# Reading a nanobody interface on an archaeal AAA lid domain

The target is a ChlI/MoxR AAA lid domain-containing protein from Archaea, and the sequence shown may be one domain of it. The binder is a nanobody, a single antibody domain that meets its target mainly through three loops, CDR1, CDR2 and CDR3. Structures and outcomes alike are computed by a prediction model; no laboratory test stands behind them.

Target sequence: MPLSEEHRKYALKLVSATRPKEGNIASQYLDYGASPRASIGLVLAAKARALIQGRNYVSQKDVEAMAYPVLRHRIILNFESERKGTSPDEVIEKIIGGV

Starting nanobody, the first template: QVQLVESGGGLVQPGGRLRLSCAASGFDLDFYEFQWYRQSPGTERELVAAILWRLGKADYGDSVKGRFTISRDNAKTTVYLEMNSLKPEDTATYYCSAKRRGETYWGRGTQVTVSS

Co-folded model of the target and the binder:
């Protein structure tokens, strides 16, 4: 199943957005983001999702849906987020909404 | 793009209740964060409640926690604010907003007046 360069770049963009930088969403909630290698896992998971749904192509929604299981355990909440009970999934949601 | 129309405001006695609605229209609401804000004349806008559209995760300002509930209905593409135990200090114009990718859309607001 082919994956367009657009969706590969989108996966990289999402993974990069998990890494704290001044002024970005990640810096508000996370101490550490996912490593660049997580983008490989995200791409593979998106392809699997498309196949399971009977499609021969990957969509942006496949990448977004798989962001939660792929990134959930690869980001580390900062102290303030832990104290407030923020979940990793709600941070991933905000990151997807920001890119 | 998203368009927002609030409704459900009105005059109510202290201790009463109201339900505000924010009807949203637009392409794909996934990953939007919806918020209710309120503003009285001469004051800054105060965040009342927020909800992540897709996840349904709600958050509340301290002054309304335990009294107000934010929710959404996917089928009606509507966000609600259920307001209970209303106090005169809740009197304000209530605004719905929707935010994604740094863009924020605002409704025109609906007036809530709590007076004895």

Residues are numbered sequentially along each chain, not by an antibody scheme.

The target site is mostly helical. It mixes acidic residues (Glu64, Asp89, Glu90, Glu93) with basic ones (Lys61, Lys94), tyrosines such as Tyr68, and a chain end running through Gly97, Gly98 and Val99. In the starting model, CDR1 of the nanobody places Asp28 and Asp30 in salt bridges with target Lys61, Glu33 in one with target Lys94, and Phe31 against the helices. CDR2 supplies Leu52, Arg54, Leu55 and Lys57, while CDR3 brings Arg100 and Arg101 to the target's chain end.

Each round asks what a mutation does to the current template. A variant that ranks higher becomes the new template.

## 1. p.Arg101Trp

What happens when Arg101, in CDR3 of the nanobody, becomes a large aromatic tryptophan?

Prediction: the variant ranks lower, and the template stays. Arg101 shares a backbone-to-backbone hydrogen bond with target Gly97, while its side chain hydrogen-bonds to the backbone of target Val99 and rests against that residue. The model gives no reliable placement for Trp101. A likely reason is that the bulky ring fits poorly where the arginine lies.

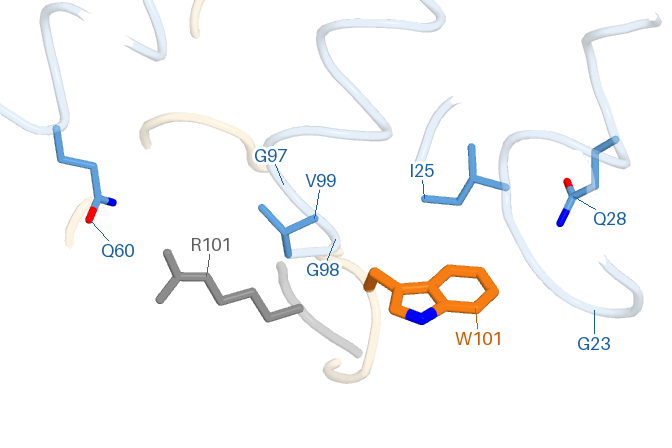
Close-up of p.Arg101Trp, with the old side chain in gray, the new one in orange and target residues, including Gly97, Gly98 and Val99, in blue. The close-ups each come from a single predicted structure, whose polar contacts are dashed; only those that persist from model to model count as bonds in the text.

## 2. p.Arg101Ala

What if the same CDR3 position is cut back to a small alanine?

Prediction: binding strength is about unchanged, so the template is kept. Ala101 retains the backbone pairing with target Gly97 but loses both side-chain contacts with target Val99. Elsewhere, the nanobody's Arg100 gains a salt bridge with target Glu64. That new charge pair may offset the loss, which would explain the level result.

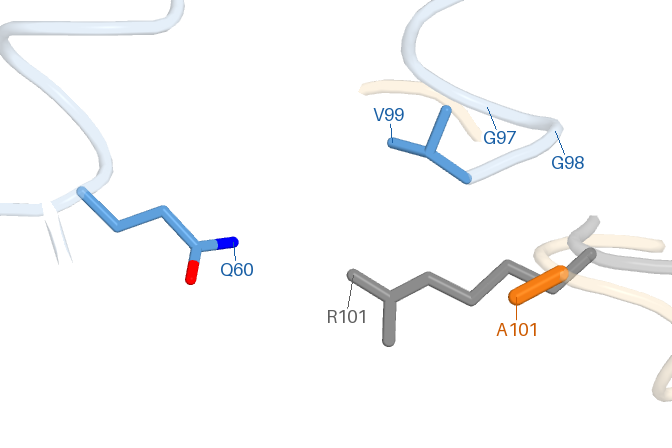
Close-up of p.Arg101Ala, with target residues Gln60, Gly97, Gly98 and Val99.

## 3. p.Glu33Gly + p.Leu52Phe

Can the nanobody give up the acidic side chain of Glu33 in CDR1 while Leu52 in CDR2 becomes phenylalanine?

Prediction: the modelled interface deteriorates badly, and the template does not change. Glu33 forms a salt bridge with target Lys94, and glycine has no side chain to replace it. Leu52 lies against target Glu90 and Glu93; the position of Phe52 is uncertain in the model. Lost charge pairing may contribute, but this round cannot divide the damage between the two mutations.

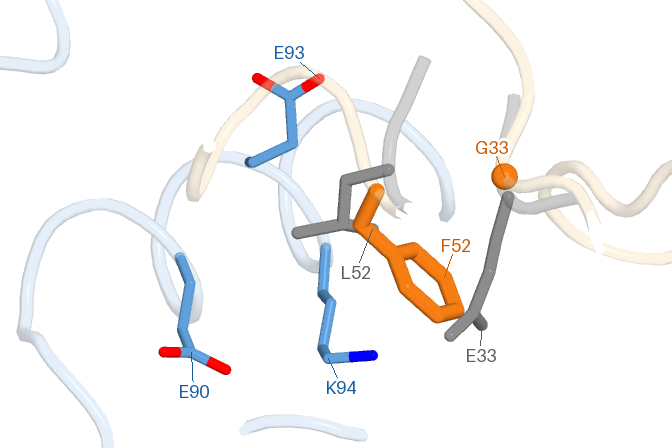
Close-up of p.Glu33Gly + p.Leu52Phe laid onto the earlier design's pose, with target residues Glu90, Glu93 and Lys94.

## 4. p.Leu52Ala

How much does the size of the side chain at CDR2 position 52 matter?

Prediction: the effect is negative, and Leu52 remains in the template. The leucine covers part of target Glu90 and Glu93, whereas the model cannot place Ala52 dependably. Alanine is still nonpolar but much smaller, so lost contact surface is the probable cause.

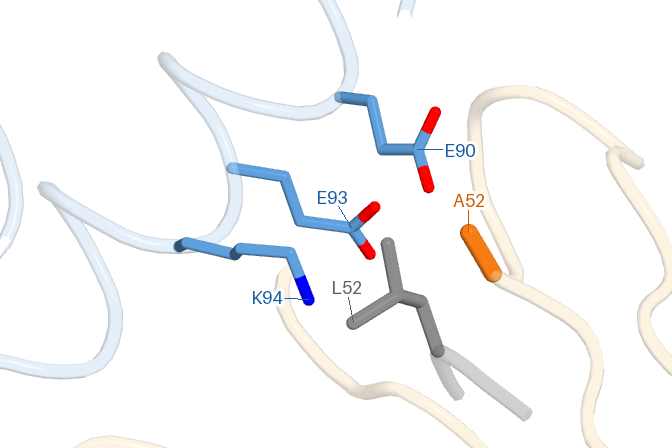
Close-up of p.Leu52Ala, with target residues Glu90, Glu93 and Lys94.

## 5. p.Leu55Asp

Leu55, also in CDR2, touches the target's helices. What does a negative charge do there?

Prediction: the modelled interaction becomes far weaker, and the mutation is dropped. Leu55 sits against target Glu90 and Glu93. Aspartate swaps a greasy side chain for an acidic one beside two acidic residues, so charge repulsion is a reasonable inference. No trustworthy contacts are available for Asp55 itself.

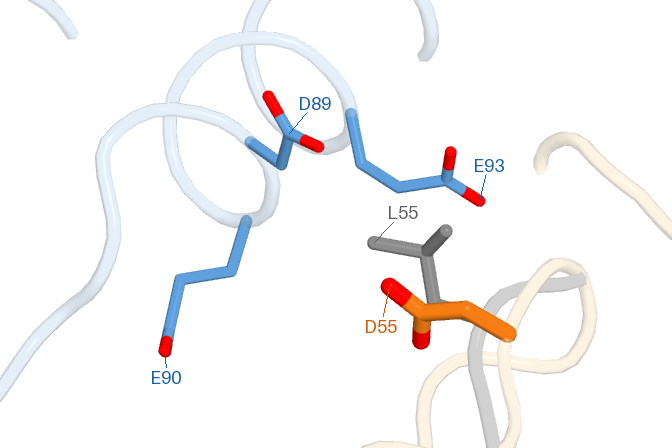
Close-up of p.Leu55Asp laid onto the earlier design's pose, with target residues Asp89, Glu90 and Glu93.

## 6. p.Arg101Tyr

Does CDR3 position 101 accept tyrosine, an aromatic residue with a polar hydroxyl?

Prediction: the variant ranks lower than the template, which still carries Arg101. The arginine's contacts with target Gly97 and Val99 are replaced by a side chain whose pose is unsettled. Tryptophan also ranks lower here while alanine holds level, which suggests that a large ring is the difficulty.

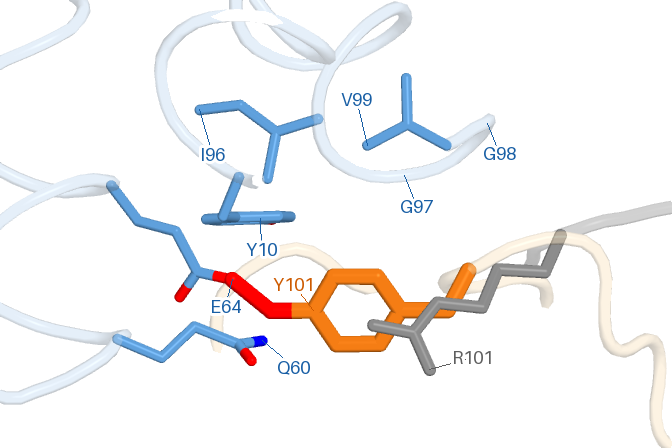
Close-up of p.Arg101Tyr, with target residues including Glu64, Gly97, Gly98 and Val99.

## 7. p.Phe31Tyr + p.Leu52Arg

What follows when Phe31 in CDR1 gains a hydroxyl, as tyrosine, and Leu52 in CDR2 becomes a charged arginine?

Prediction: binding is much weaker, leaving the template as it is. Phe31 packs against target Glu64, Glu93 and Ile96, and Leu52 against target Glu90 and Glu93. Neither replacement settles into a dependable position. Added polarity at two nonpolar positions may be to blame, though the pair does not reveal which mutation costs more.

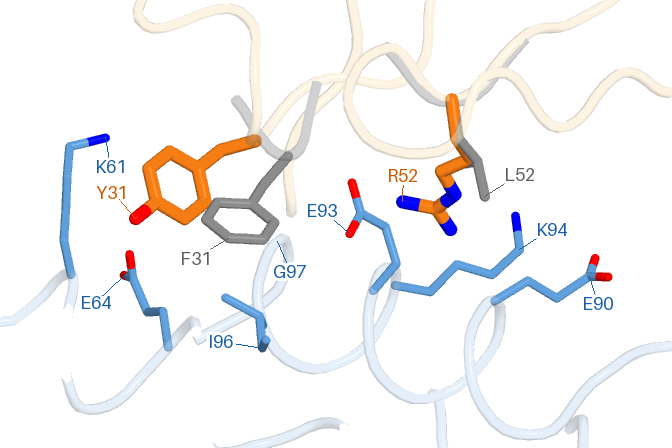
Close-up of p.Phe31Tyr + p.Leu52Arg laid onto the earlier design's pose, with target residues including Glu64, Glu90, Glu93 and Ile96.

## 8. p.Leu52Val + p.Leu55Lys

Could a smaller nonpolar residue at position 52 work alongside a positive charge at position 55, both in CDR2?

Prediction: the modelled interface deteriorates, so both leucines stay. Each leucine rests on target Glu90 and Glu93, and neither new side chain has a well-defined pose. Lysine's charge is opposite to that of the nearby acids, yet this does not rescue the pair. Loss of nonpolar surface is a plausible reason, with the two contributions unresolved.

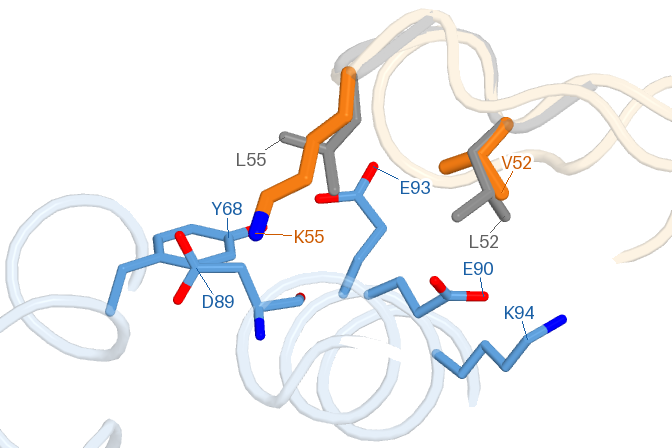
Close-up of p.Leu52Val + p.Leu55Lys laid onto the earlier design's pose, with target residues including Tyr68, Asp89, Glu90 and Glu93.

## 9. p.Phe31Lys

Target Glu64 and Glu93 lie close to Phe31 in CDR1. Is a lysine there an improvement?

Prediction: quite the opposite; the variant ranks far lower, and Phe31 is retained. The phenylalanine contacts target Ile96 as well as the two glutamates, and the model shows no firm substitute from Lys31. Apparently, a possible charge attraction does not make up for the lost aromatic, nonpolar surface.

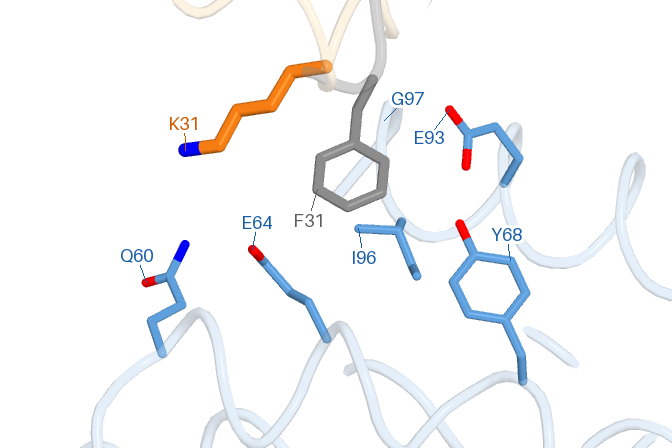
Close-up of p.Phe31Lys laid onto the earlier design's pose, with target residues including Glu64, Tyr68, Glu93 and Ile96.

## 10. p.Leu55Tyr

If Leu55 in CDR2 needs contact surface, does the larger tyrosine provide it?

Prediction: the effect is negative, and the template keeps its leucine. Leu55's packing against target Glu90 and Glu93 is not replaced by any contact the model can define with confidence. Tyrosine is bigger, more rigid and partly polar, so a poor fit in size or polarity is likely.

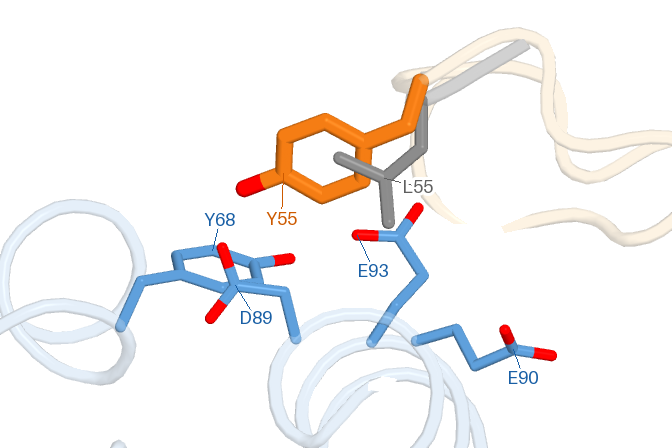
Close-up of p.Leu55Tyr laid onto the earlier design's pose, with target residues Tyr68, Asp89, Glu90 and Glu93.

## 11. p.Arg54Lys

Arg54 in CDR2 reaches both target Tyr68 and target Glu93. What changes when lysine, also positively charged, takes over?

Prediction: the variant ranks higher and becomes the new template. Arg54 hydrogen-bonds to and packs against target Tyr68, and forms a salt bridge with target Glu93. Lys54 keeps the packing, while its backbone hydrogen-bonds to Glu93. Nearby, Phe31 now touches target Tyr68, and Leu55 adds packing on target Asp89 and a backbone hydrogen bond to Glu93. These neighbouring gains may outweigh the side-chain bonds that are lost.

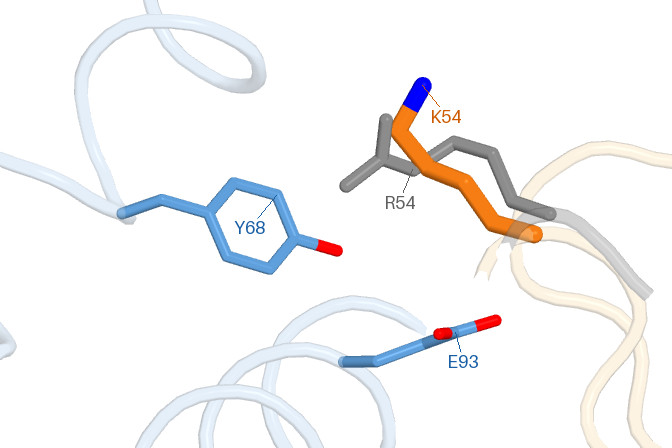
Close-up of p.Arg54Lys, with target residues Tyr68 and Glu93.

## 12. p.Leu52Phe

Phenylalanine now goes into CDR2 position 52 on its own. Does the new template accept it?

Prediction: no, the modelled interaction becomes much weaker, and the mutation is not carried forward. In this template, Leu52 packs against target Glu90, Glu93 and Lys94; Phe52 has no clear placement. Although phenylalanine is nonpolar, its rigid ring probably fits this spot less well than leucine.

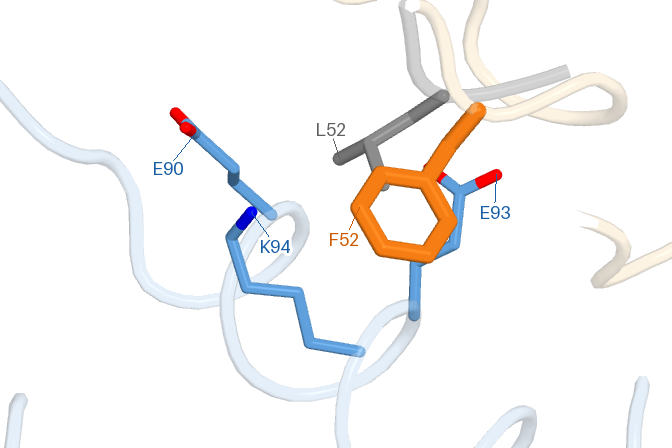
Close-up of p.Leu52Phe, with target residues Glu90, Glu93 and Lys94.

## 13. p.Lys57His

At the edge of CDR2, Lys57 forms a salt bridge with target Glu90. Can histidine stand in?

Prediction: the two rank about the same, and the template keeps lysine. His57 packs against Glu90 instead of pairing charges with it. Leu55 gains contact with target Tyr68 but loses Glu90, while Phe31 and Lys54 both lose their packing on Tyr68. The contacts shift in both directions and do not point to a single reason for the level result.

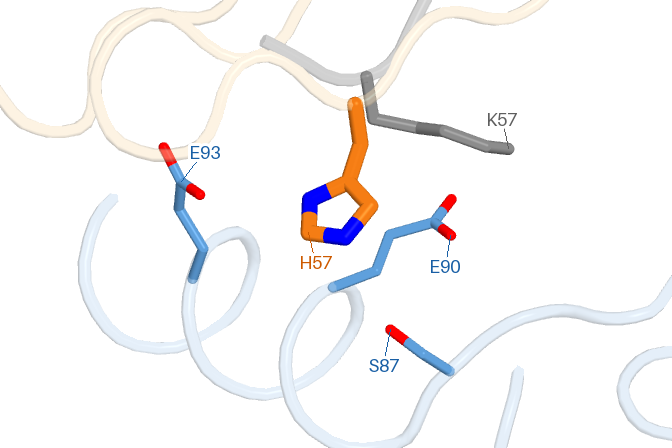
Close-up of p.Lys57His, with target residues Ser87, Glu90 and Glu93.

## 14. p.Leu52Val

How does CDR2 position 52 respond to valine, only slightly smaller than leucine?

Prediction: binding is far weaker, and Leu52 stays. Its packing on target Glu90, Glu93 and Lys94 gives way to an ill-defined pose for Val52. Valine is nonpolar too, so the shorter side chain, with less reach, is the likeliest explanation.

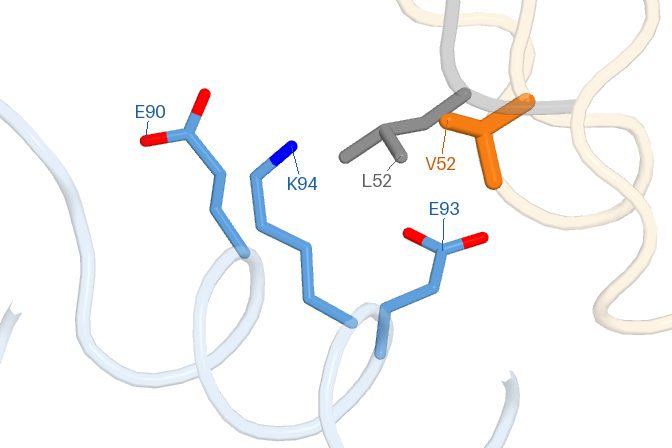
Close-up of p.Leu52Val, with target residues Glu90, Glu93 and Lys94.

## 15. p.Lys54Gly + p.Arg101Gly

What if two long, positively charged side chains, one in CDR2 and one in CDR3, are removed together?

Prediction: the modelled interface improves, and the double mutant becomes the template. Gly54 loses the packing on target Tyr68 but keeps its backbone hydrogen bond to target Glu93. Gly101 loses the side-chain contacts with target Val99 but keeps the backbone pairing with target Gly97. The surviving backbone bonds may be what matters most at these positions; how the gain divides between the mutations is unknown.

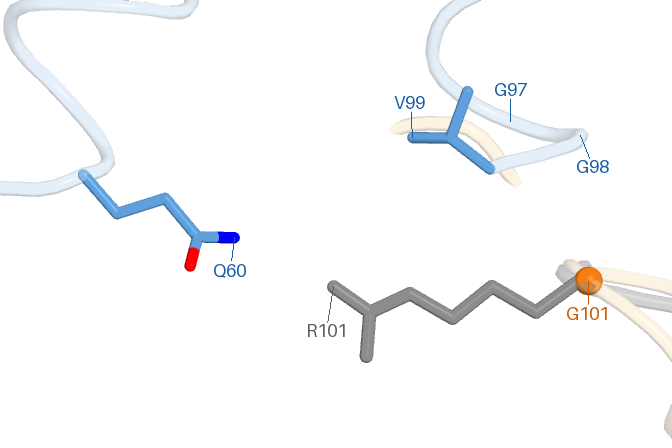
Close-up of p.Arg101Gly, with target residues Gln60, Gly97, Gly98 and Val99.

## 16. p.Gly54Asp

Can CDR2 position 54 now carry a small acidic side chain?

Prediction: the effect is strongly negative, so glycine remains. Gly54's backbone hydrogen bond to target Glu93 is no longer seen with confidence. Aspartate brings a negative charge close to an acidic residue, and repulsion is a sensible inference.

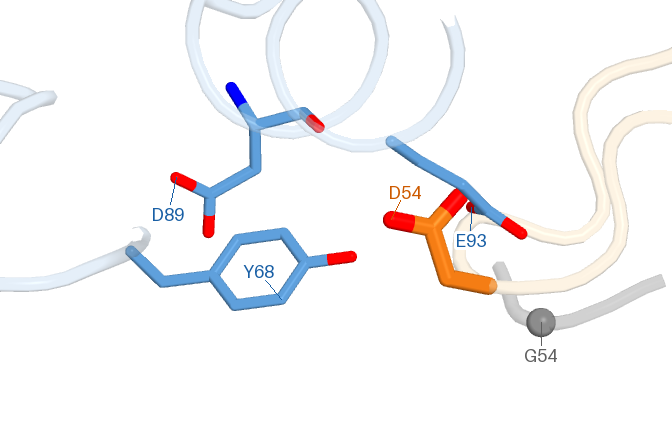
Close-up of p.Gly54Asp laid onto the earlier design's pose, with target residues Tyr68, Asp89 and Glu93.

## 17. p.Leu52Asn

Asparagine is close to leucine in size but polar. Does it suit CDR2 position 52?

Prediction: the variant ranks far lower, and the template is unchanged. Leu52 now packs against target Glu93 and Lys94, and the model offers no dependable contacts for Asn52. With size nearly matched, polarity is the probable problem.

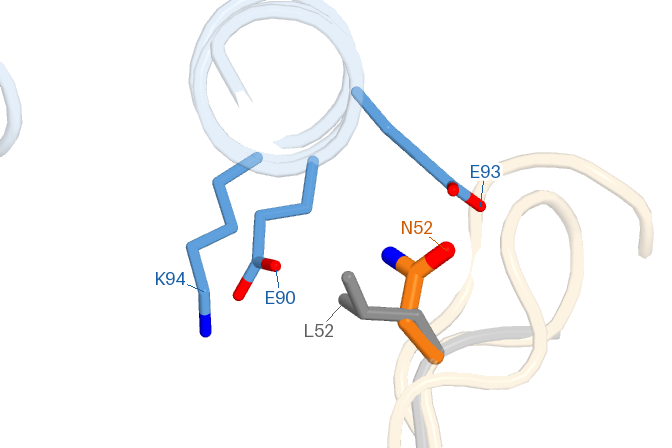
Close-up of p.Leu52Asn laid onto the earlier design's pose, with target residues Glu90, Glu93 and Lys94.

## 18. p.Leu52Trp + p.Gly54Ala

What do a very large ring at position 52 and a single added methyl group at position 54 do to CDR2?

Prediction: the modelled interaction weakens greatly, and neither mutation is kept. Leu52's packing on target Glu93 and Lys94 and Gly54's backbone bond to Glu93 both lack a confident counterpart. Tryptophan's bulk is a likely contributor, but the effect of Ala54 cannot be separated from it.

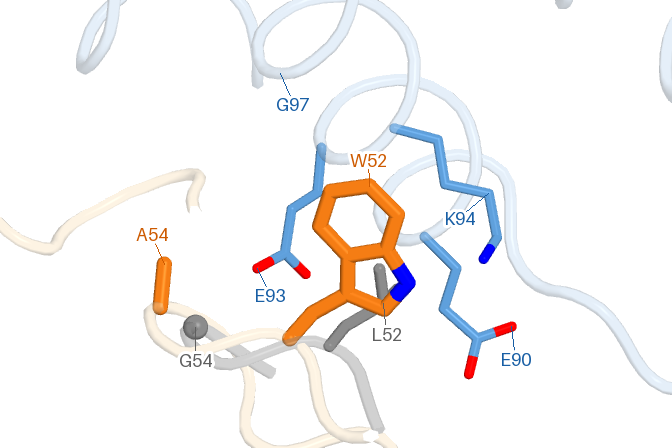
Close-up of p.Leu52Trp + p.Gly54Ala, with target residues Glu90, Glu93, Lys94 and Gly97.

## 19. p.Leu52Met

Methionine is nonpolar, like leucine, but longer and unbranched. How does it fare at CDR2 position 52?

Prediction: the variant ranks higher and replaces the template. Met52 packs against target Glu93 and Lys94, just as Leu52 does, so the listed contacts do not explain the gain. Methionine's flexibility may let it fit the same surface better.

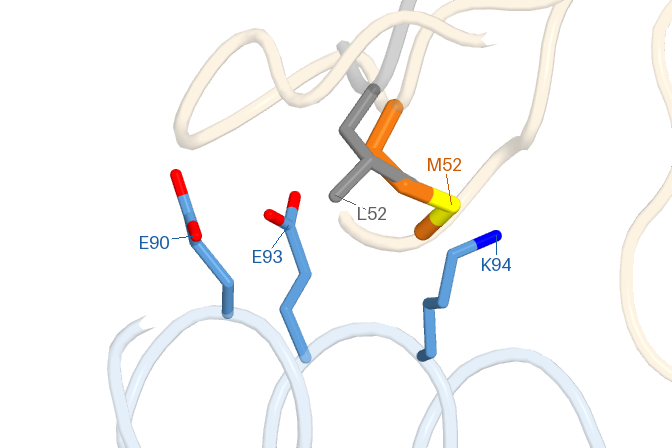
Close-up of p.Leu52Met, with target residues Glu90, Glu93 and Lys94.

## The best design

The last template is the best overall, and it ranks far higher than the starting nanobody. It carries p.Leu52Met + p.Arg54Gly + p.Arg101Gly.

Final nanobody: QVQLVESGGGLVQPGGRLRLSCAASGFDLDFYEFQWYRQSPGTERELVAAIMWGLGKADYGDSVKGRFTISRDNAKTTVYLEMNSLKPEDTATYYCSAKRGGETYWGRGTQVTVSS

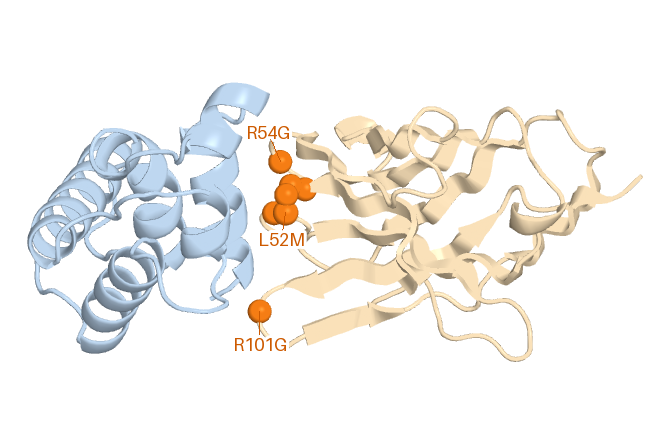
The whole final complex, with the target in pale blue, the nanobody in pale orange and the side chains that differ from the start as orange spheres.

## What this target wants from a binder

The predictions favor a nonpolar core flanked by charge pairs. At position 52, they favor a flexible, medium-sized nonpolar side chain: methionine ranks above leucine, while alanine, valine, phenylalanine and asparagine each rank lower when tested alone. Position 55 favors leucine, which packs on target Asp89, Glu90 and Glu93; aspartate is especially poor and tyrosine also ranks lower. Position 31 favors phenylalanine against target Glu64, Tyr68, Glu93 and Ile96. Lysine fails there in the model, while tyrosine is tested only alongside another mutation.

Positions 54 and 101 seem to work mainly through their backbones, which bond to target Glu93 and Gly97. Glycine at both is favored as a pair, with the separate shares unknown. The predictions argue against aspartate at 54 and against large aromatic rings at 101, where alanine is tolerated.

Around this core, the final model pairs Asp28 and Asp30 with target Lys61, Glu33 with target Lys94, and Arg100 with target Glu64. These matches make chemical sense, but Asp28, Asp30 and Arg100 are never varied, and Glu33 is changed only in a pair. At position 57, lysine and histidine rank about equally. The broad lesson is to avoid adding negative charge beside the target's acidic helix, and not to expect a positive charge to replace a well-packed nonpolar side chain.